Fitting a minibinder to a fructose-family PTS IIA component

A surface that mixes oily and charged side chains poses an awkward chemical problem: a binder gains by covering nonpolar groups, but pays for stripping water from any polar group it leaves without a partner. The site here, on the IIA component of a fructose-subfamily phosphotransferase system (PTS) from Halobacteroidaceae, set leucine, valine and methionine among arginines, lysines, histidines and small hydroxyl-bearing residues.

Target sequence: MKISNLLTKNLIKLDLVAENKEDALQEMINLLAKSEKITSKQDFYQTILAREEKSSTGVGNGVAIPHGQSEVVTEPALVFAKSKQGIAFESRDGQPAKIFFMIAVPKGGATDHLKVLSNLSRKLMHQDFREDLLATETKEEVLEVITERE

Starting binder sequence: MTKEEEIKEQLRIFLDIKFELRDDYKKQGGAGEKEANELEDVAYLDFKDAVEELGGNAEELVAEKEAEYEAEYERRKQ

Backbone model:
């Protein structure tokens, strides 16, 4: 599965307006709703929050990977977002999150989010990938950084 | 796919994530190990939730099967 197939320009936000975790999640969920990837913002937010409350998906080094599997998701989708100021995300290393990948998958595709997570994890553990994402200034550049590593 | 087949697939995906992340940071002299461990923990919780929804036991599966899956993973790399 190519993660570039899950991510379109409409699902990219180069600088989040949000200043806190809840608002950041809602801002990214709004992109999914506008792109018709979910049928209920409130229901999907509750799915995301339920997962976050078990253990934060802020994995450190400025990265967070909020995700949810829900019957309100119409097809697998990925949101990419950046926050220049950084957002407190309860990350294990205590640092704010600046890079976000939100994963939305339908129910019944039980392996899809782990396959997406696998692909992302192998990229995100590398500092050059994180630095290249931070340096992007256009949505096209974000897609190029991701596709170059596919 | 049966529940048993789904559980096996979930286990394979999780363990492949674990082994691939380990291979990557070892190739870099340990650089990125903390990042890899955090990413693995995210994947583990998701795997555990999926398996338990299907009636399996994630801790028992890993304890019983990890060595077998690791040997198969290492053979695939050769």
């Amino acid at each position: 599965m190519k993660i570039s197939n899950l991510l379109t320009k409409n699902l990219i936000k180069l600088d989040l307006v949000a200043e806190n975790k809840e608002d950041a999640l809602q801002e990214m969920i709004n992109l999914l709703a506008k792109s018709e990837k979910i049928t209920s913002k409130q229901d999907f937010y509750q799915t995301i929050l339920a997962r976050e409350e078990k253990s934060s998906t802020g994995v450190g080094n400025g990265v967070a990977i909020p995700h949810g599997q829900s019957e309100v998701v119409t097809e697998p989708a990925l949101v990419f977002a950046k926050s220049k100021q950084g957002i407190a995300f309860e990350s294990r290393d205590g640092q704010p999150a600046k890079i976000f990948f939100m994963i939305a998958v339908p129910k019944g595709g039980a392996t899809d989010h782990l396959k997406v997570l696998s692909n992302l994890s192998r990229k995100l553990m590398h500092q050059d990938f994180r630095e290249d994402l931070l340096a992007t200034e256009t949505k096209e550049e974000v897609l190029e950084v991701i596709t170059e590593r596919e | 796919m049966t529940k048993e087949e789904e559980i096996k697939e979930q286990l394979r995906i999780f363990l492949d994530i674990k082994f691939e992340l380990r291979d990557d940071y070892k190739k870099q002299g340990g650089a990125g190990e903390k990042e890899a461990n955090e990413l693995e923990d995210v994947a583990y919780l998701d795997f555990k939730d999926a398996v338990e929804e299907l009636g399996g036991n994630a801790e028992e599966l890993v304890a019983e099967k990890e060595a077998e899956y690791e040997a198969e993973y290492e053979r695939r790399k050769q």

The 78-residue minibinder met the target through its first two helices. Every structure and effect described here came from computational prediction, not measurement. Each trial applied mutations to the incumbent, the best design up to that point, and was compared with it.

Trial 1. E38->A and V42->L altered binder helix 2, where E38 had touched target V59 and formed a salt bridge with R92, and V42 had rested on target L117. The substitutions enhanced predicted affinity, and both were carried forward. A38 still touched V59 and R92, while L42 reached target T57, V59 and H67 as well as L117. Fuller packing at 42 or a less bulky residue at 38 may have helped, but the two could not be separated.

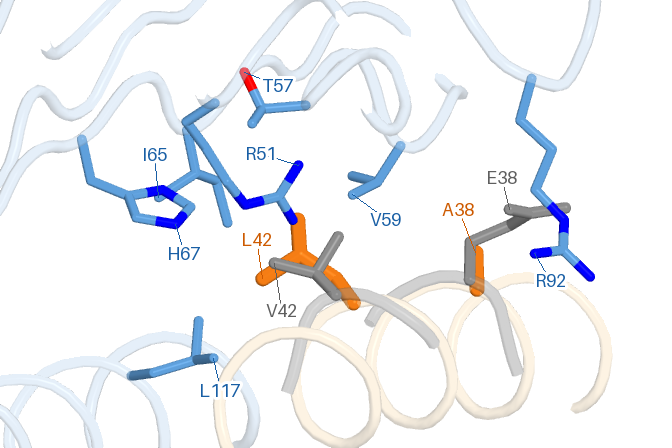
V42->L and E38->A near target T57, V59, H67, R92 and L117, with old side chains gray, new ones orange and target residues blue. Here and below, any dashes link polar atoms that lie close in one sampled model; the text goes by what most predictions agree on, which may be fewer bonds.

Trial 2. Q10->L and D24->L in helix 1 accompanied A50->N in helix 2. Q10 had touched target L114, D24 had met target M125 and hydrogen-bonded to H126, and A50 had grazed target A110. The variant was expected to bind more avidly than the incumbent, and replaced it. L10 lay against target A110 and T111, L24 against R122 and M125, and N50 against A110. Added nonpolar contact along helix 1 was a plausible reason, though no mutation was isolated.

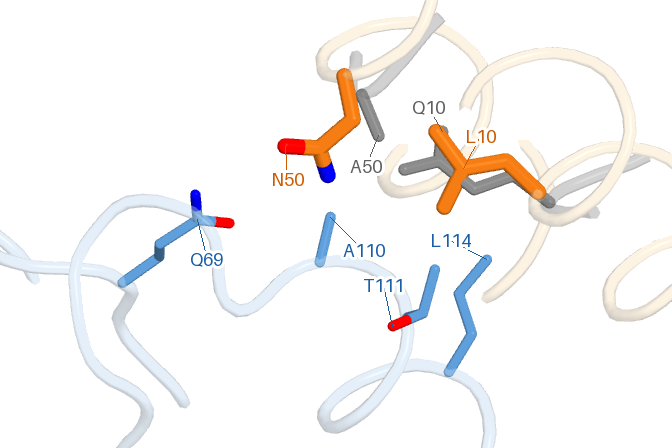
Q10->L and A50->N near target Q69, A110, T111 and L114.

Trial 3. Y25->F removed a hydroxyl from a residue that skimmed target M125, and A38->V enlarged the side chain facing target V59 and R92. The pair was predicted to preserve affinity, so the incumbent stayed. Both new residues kept the same partners, suggesting that neither offered the target much new surface.

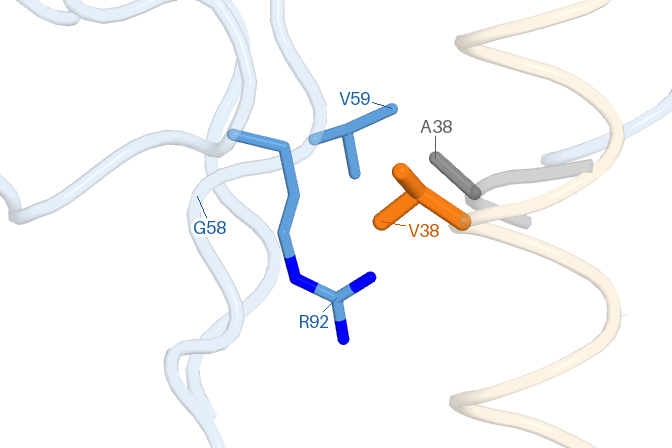
A38->V beside target G58, V59 and R92.

Trial 4. I13->Y changed a helix 1 residue seated against target T111, L114 and K115, while A38->Q lengthened the one beside target V59 and R92. Here the call was clear: predicted binding fell sharply, and both were discarded. Y13 and Q38 kept the same neighbors, so the contacts did not explain the loss. Either larger side chain may have fitted poorly.

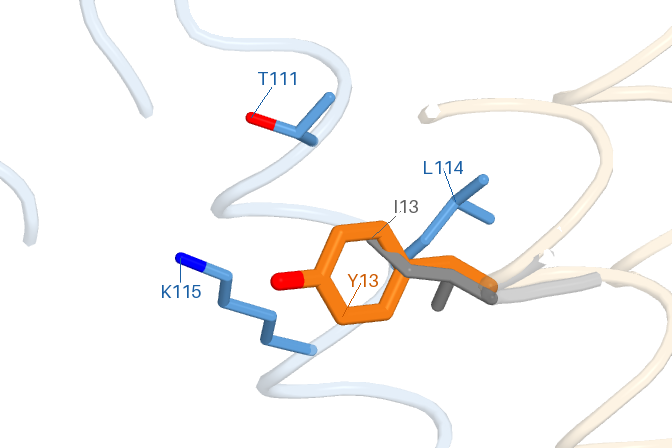
I13->Y against target T111, L114 and K115.

Trial 5. L42->V and L45->V shortened helix 2 residues that had touched target T57, H67 and L117, and target R51, respectively. The substitutions were neutral for computed affinity and were not kept. V42 packed only against L117 but gained a backbone hydrogen bond to R51, and V45 met R51 and K54. Since valine was the original residue at 42, this hinted that leucine's reach was not the main source of the gain in trial 1.

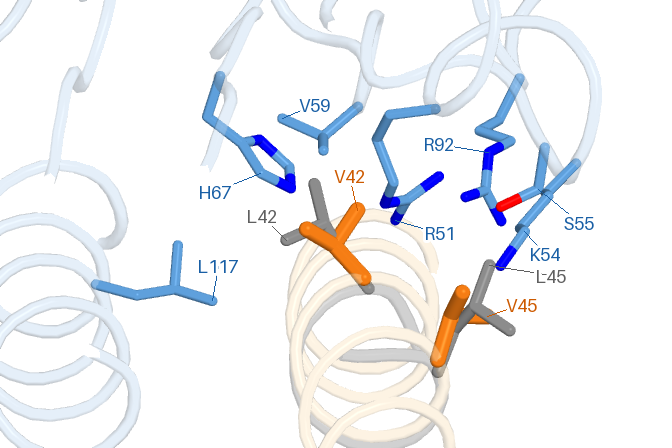
L42->V and L45->V near target R51, K54, H67 and L117.

Trial 6. I13->L reshaped the side chain against target T111, L114 and K115, and E20->Y replaced the helix 1 glutamate that had paired with target R122. This binder was expected to hold the target about as avidly as the incumbent, which remained. L13 kept all of isoleucine's partners, and Y20 leaned on R122. Leucine's similar size probably suited position 13, while packing may have stood in for the salt bridge.

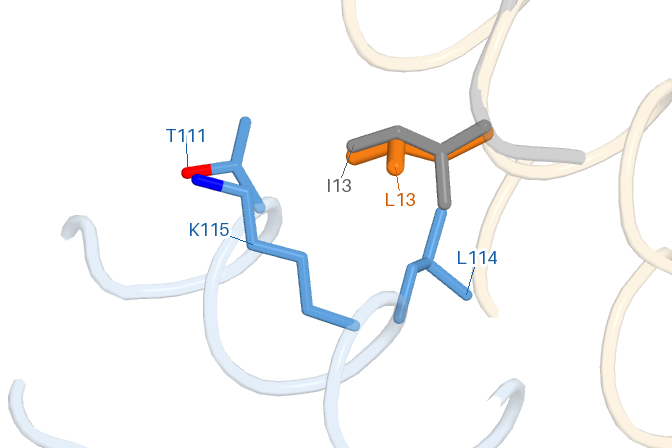
I13->L against target T111, L114 and K115.

Trial 7. L39->W and D41->G changed helix 2, where L39 had contacted target V59, S121 and M125, and D41 had formed a salt bridge with target R92. Together they were predicted to leave affinity about level, and neither was adopted. W39 additionally reached target I65, L117, L120 and L124, whereas G41 made no lasting contact. Extra packing may have been offset by the missing salt bridge or by glycine's tendency to loosen helices.

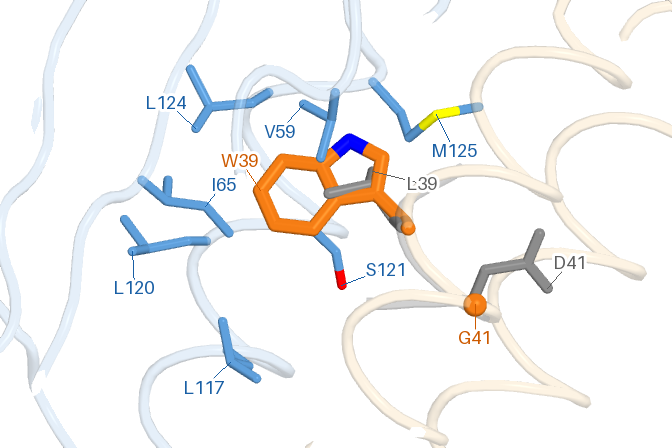
L39->W and D41->G with target V59, I65, L117, L120, S121, L124 and M125.

Trial 8. A36->R altered a helix 2 residue touching target M125, and A67->K a helix 3 residue with no sustained target contact. The prediction was that binding stayed flat, leaving the incumbent in place. R36 still met M125 and K67 found no partner. Both charges could probably remain in water at little cost.

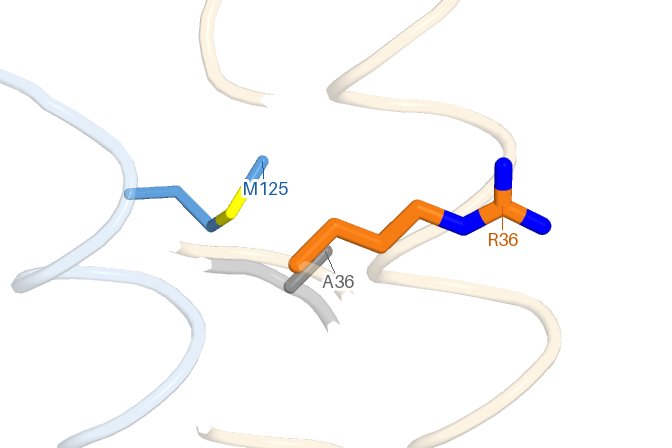
A36->R beside target M125.

Trial 9. L10->Y and L45->D replaced leucines that had rested on target A110 and T111, and on target R51, respectively. The substitutions greatly reduced predicted affinity and were dropped. Y10 added contact with target L114, while D45 left R51 and hydrogen-bonded to target S55. The aspartate may have paid to shed water without gaining a salt bridge, or the ring may have crowded helix 1.

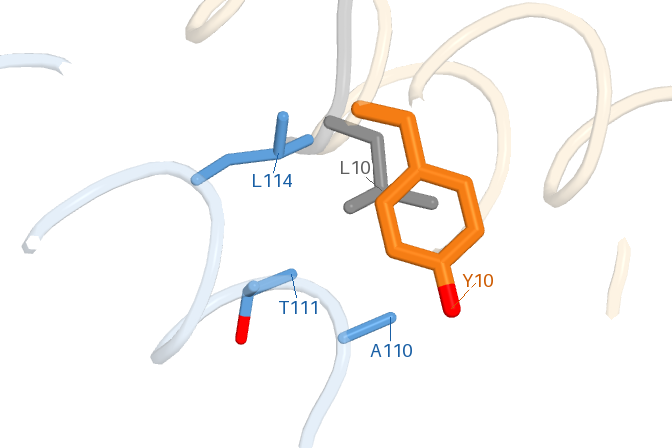
L10->Y near target A110, T111 and L114.

Trial 10. G32->S changed a binder loop residue that brushed target M125, and L42->E placed a charge where leucine had met target T57, H67 and L117. The variant was expected to bind far less avidly than the incumbent and was set aside. S32 remained marginal. E42 touched target T57 and I65 and paired with R92, but left H67 and L117; binder D46 also stopped packing against H67. A carboxylate in a partly nonpolar recess was the likelier cause, despite its salt bridge.

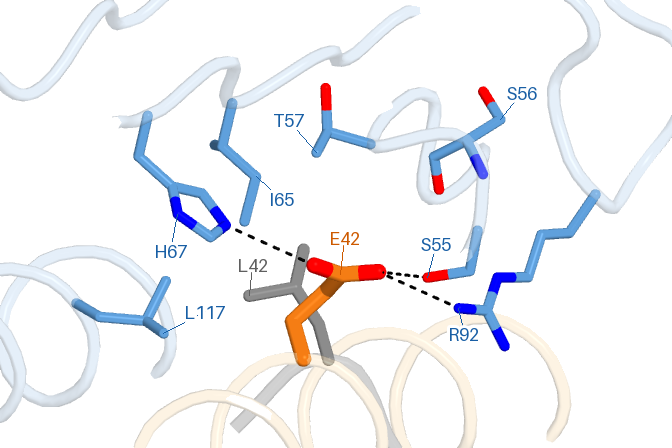
L42->E among target T57, I65, H67, R92 and L117.

Trial 11. In helix 1, E9->R reversed a charge beside target T111, and L21->A trimmed a side chain lying across target S121 and M125. Compared with the incumbent, they were predicted to reduce affinity, and neither was kept. R9 still touched T111 but sat near the positive charge of target K115, and A21 retained only M125. Repulsion, lost packing or both could have been responsible.

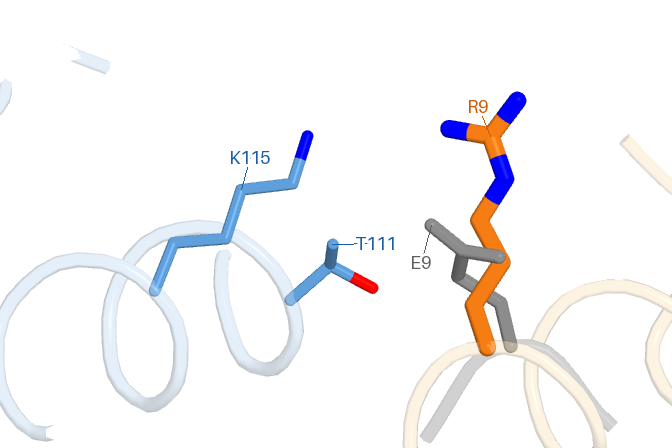
E9->R near target T111 and K115.

Trial 12. L45->V and N50->S shortened helix 2 residues touching target R51 and A110, respectively. The computed verdict was that binding held level, so the incumbent stood. V45 stayed on R51, while S50 scarcely reached A110. Valine again seemed adequate at 45, and the asparagine contact acquired in trial 2 appeared to matter little.

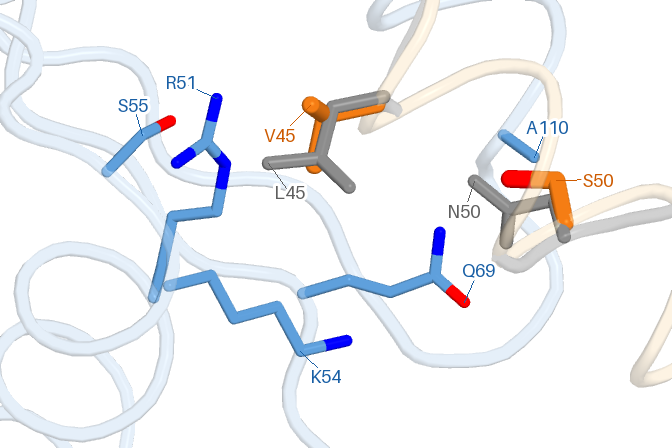
L45->V and N50->S near target R51, K54, Q69 and A110.

Trial 13. E35->L, D41->A and D49->A removed acids from helix 2. E35 had touched and hydrogen-bonded to target N61, while D41 and D49 had formed salt bridges with target R92 and K54. The substitutions were neutral for modelled affinity and were not retained. L35 lay against target V59, N61 and M125, A41 only grazed R92, and A49 had no regular partner. Either the salt bridges contributed little or the leucine's packing compensated for them.

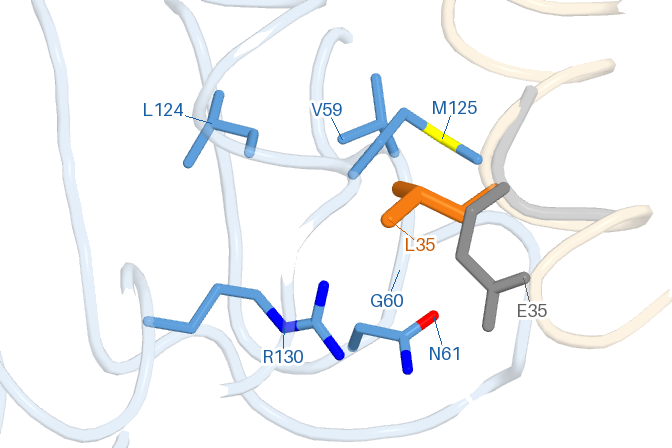
E35->L near target V59, N61, M125 and R130.

Trial 14. Q28->I in helix 1 and A43->W in helix 2 changed residues that had only brushed the target, Q28 at M125 and H126, and A43 at L114 and L117. This binder was expected to bind much less avidly than the incumbent and was rejected. I28 remained peripheral, while W43 pressed on target L117 and S121, hydrogen-bonding to the latter. Binder L21 lost target M125, and binder D46 lost its hydrogen bond to target H113, suggesting that the large ring had wedged the surfaces apart.

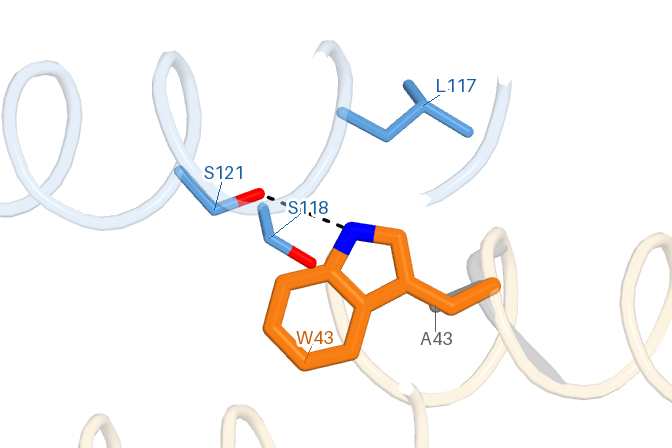
A43->W against target L117, S118 and S121.

Trial 15. I17->S changed a helix 1 residue resting on target S118, and E35->L again replaced the glutamate hydrogen-bonded to target N61. The pair was predicted to enhance affinity, and the variant became the incumbent. S17 hydrogen-bonded to S118, giving that hydroxyl a polar partner, and L35 covered target V59, N61 and M125. Serine may have supplied the gain, or leucine may have helped once the salt bridges removed in trial 13 were left intact.

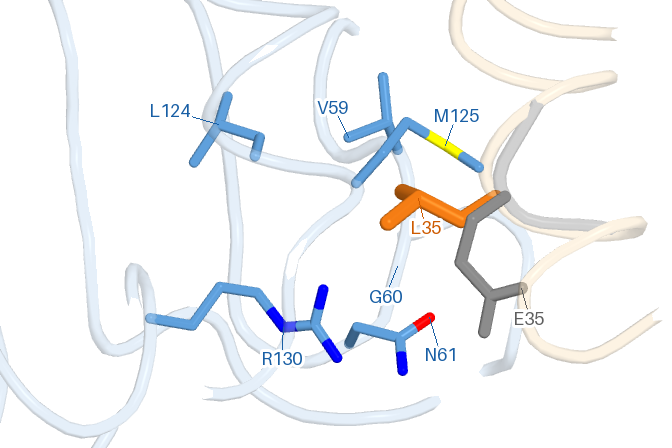
E35->L near target V59, N61, M125 and R130.

Trial 16. E20->Q neutralized the partner of target R122, and L42->V shortened the residue spanning target T57, V59, H67 and L117. The call was for no real change in predicted binding, and the incumbent was retained. Q20 touched and hydrogen-bonded to R122, while V42 kept only L117. As in trials 5 and 6, neither the longer side chain at 42 nor the charge at 20 seemed essential.

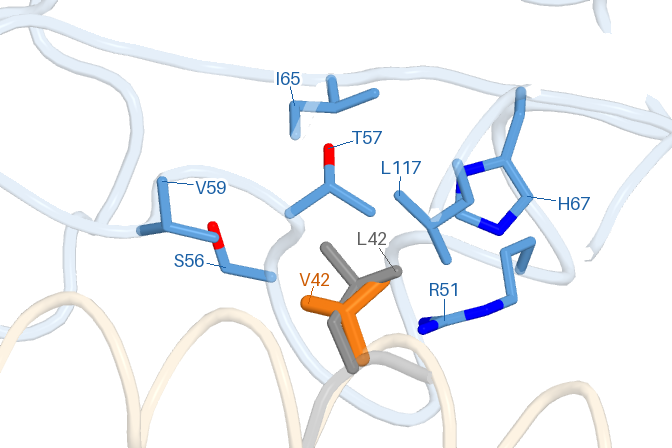
L42->V among target T57, V59, H67 and L117.

Trial 17. E9->L, A36->W and A38->S came together. E9 had skimmed target T111 and K115, A36 had touched target M125, and A38 had met target V59 and R92. The substitutions left predicted affinity about the same and were not adopted. L9 rested on T111, W36 stayed on M125, and S38 kept its neighbors while hydrogen-bonding to the V59 backbone. Even tryptophan found no new partner at 36, suggesting that its bulk pointed toward solvent.

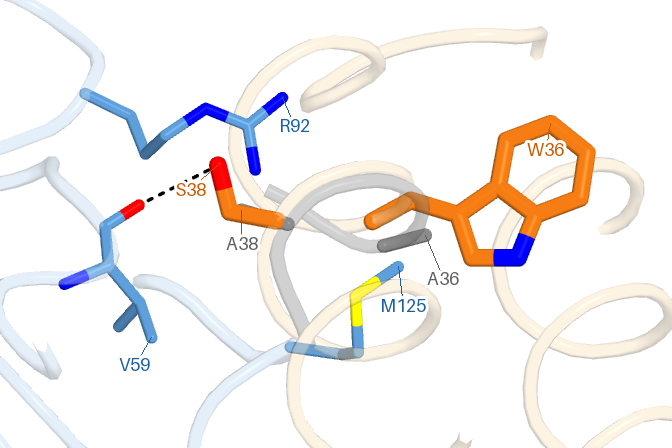
A38->S and A36->W near target V59, R92 and M125.

The best design overall came from trial 15 and carried Q10->L, I17->S, D24->L, E35->L, E38->A, V42->L and A50->N. It ranked far above the start, with a confidently predicted interface.

Final binder sequence: MTKEEEIKELLRIFLDSKFELRDLYKKQGGAGEKLANALEDLAYLDFKDNVEELGGNAEELVAEKEAEYEAEYERRKQ

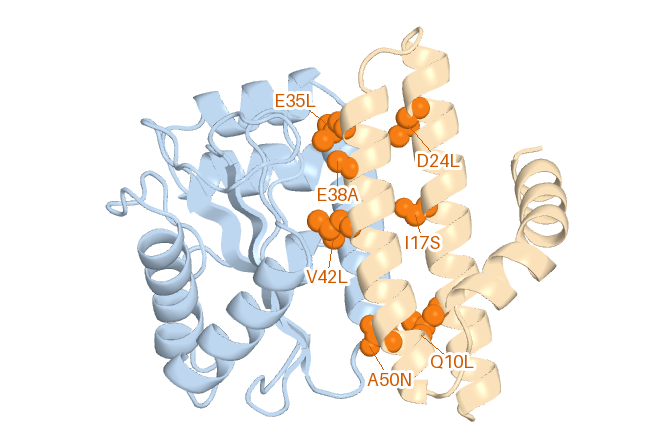
The final complex, with the target pale blue, the binder pale orange and side chains that differ from the start shown as orange spheres.

For this target, the predictions favored medium-sized aliphatic side chains along both contacting helices, although grouped mutations made each positional preference an inference. On binder helix 1, that meant leucine at 10 and isoleucine or leucine at 13 against target T111 and L114, with leucines at 21 and 24 covering target S121, R122 and M125. Between these patches, serine at 17 suited target S118.

On helix 2, the predictions favored leucines at 35 and 39 across target V59 and M125, a small residue at 38, and leucine or valine at 42 against target L117. Binder D46 paired with target R51 and hydrogen-bonded to H67 and H113. It was never mutated, but its contacts were disturbed in two of the large losses, so it seemed worth preserving. The salt bridges from binder positions 20, 41 and 49 appeared replaceable when other contacts were added, and positions 36 and 39 accommodated tryptophan.

The predictions disfavored variants carrying tyrosine at 10 or 13, tryptophan at 43, glutamine at 38, an acid at 42 or 45, or arginine at 9 together with alanine at 21. New contacts alone did not ensure better predicted binding: the favored side chains matched the size and polarity of their surroundings and left the rest of the interface largely in place.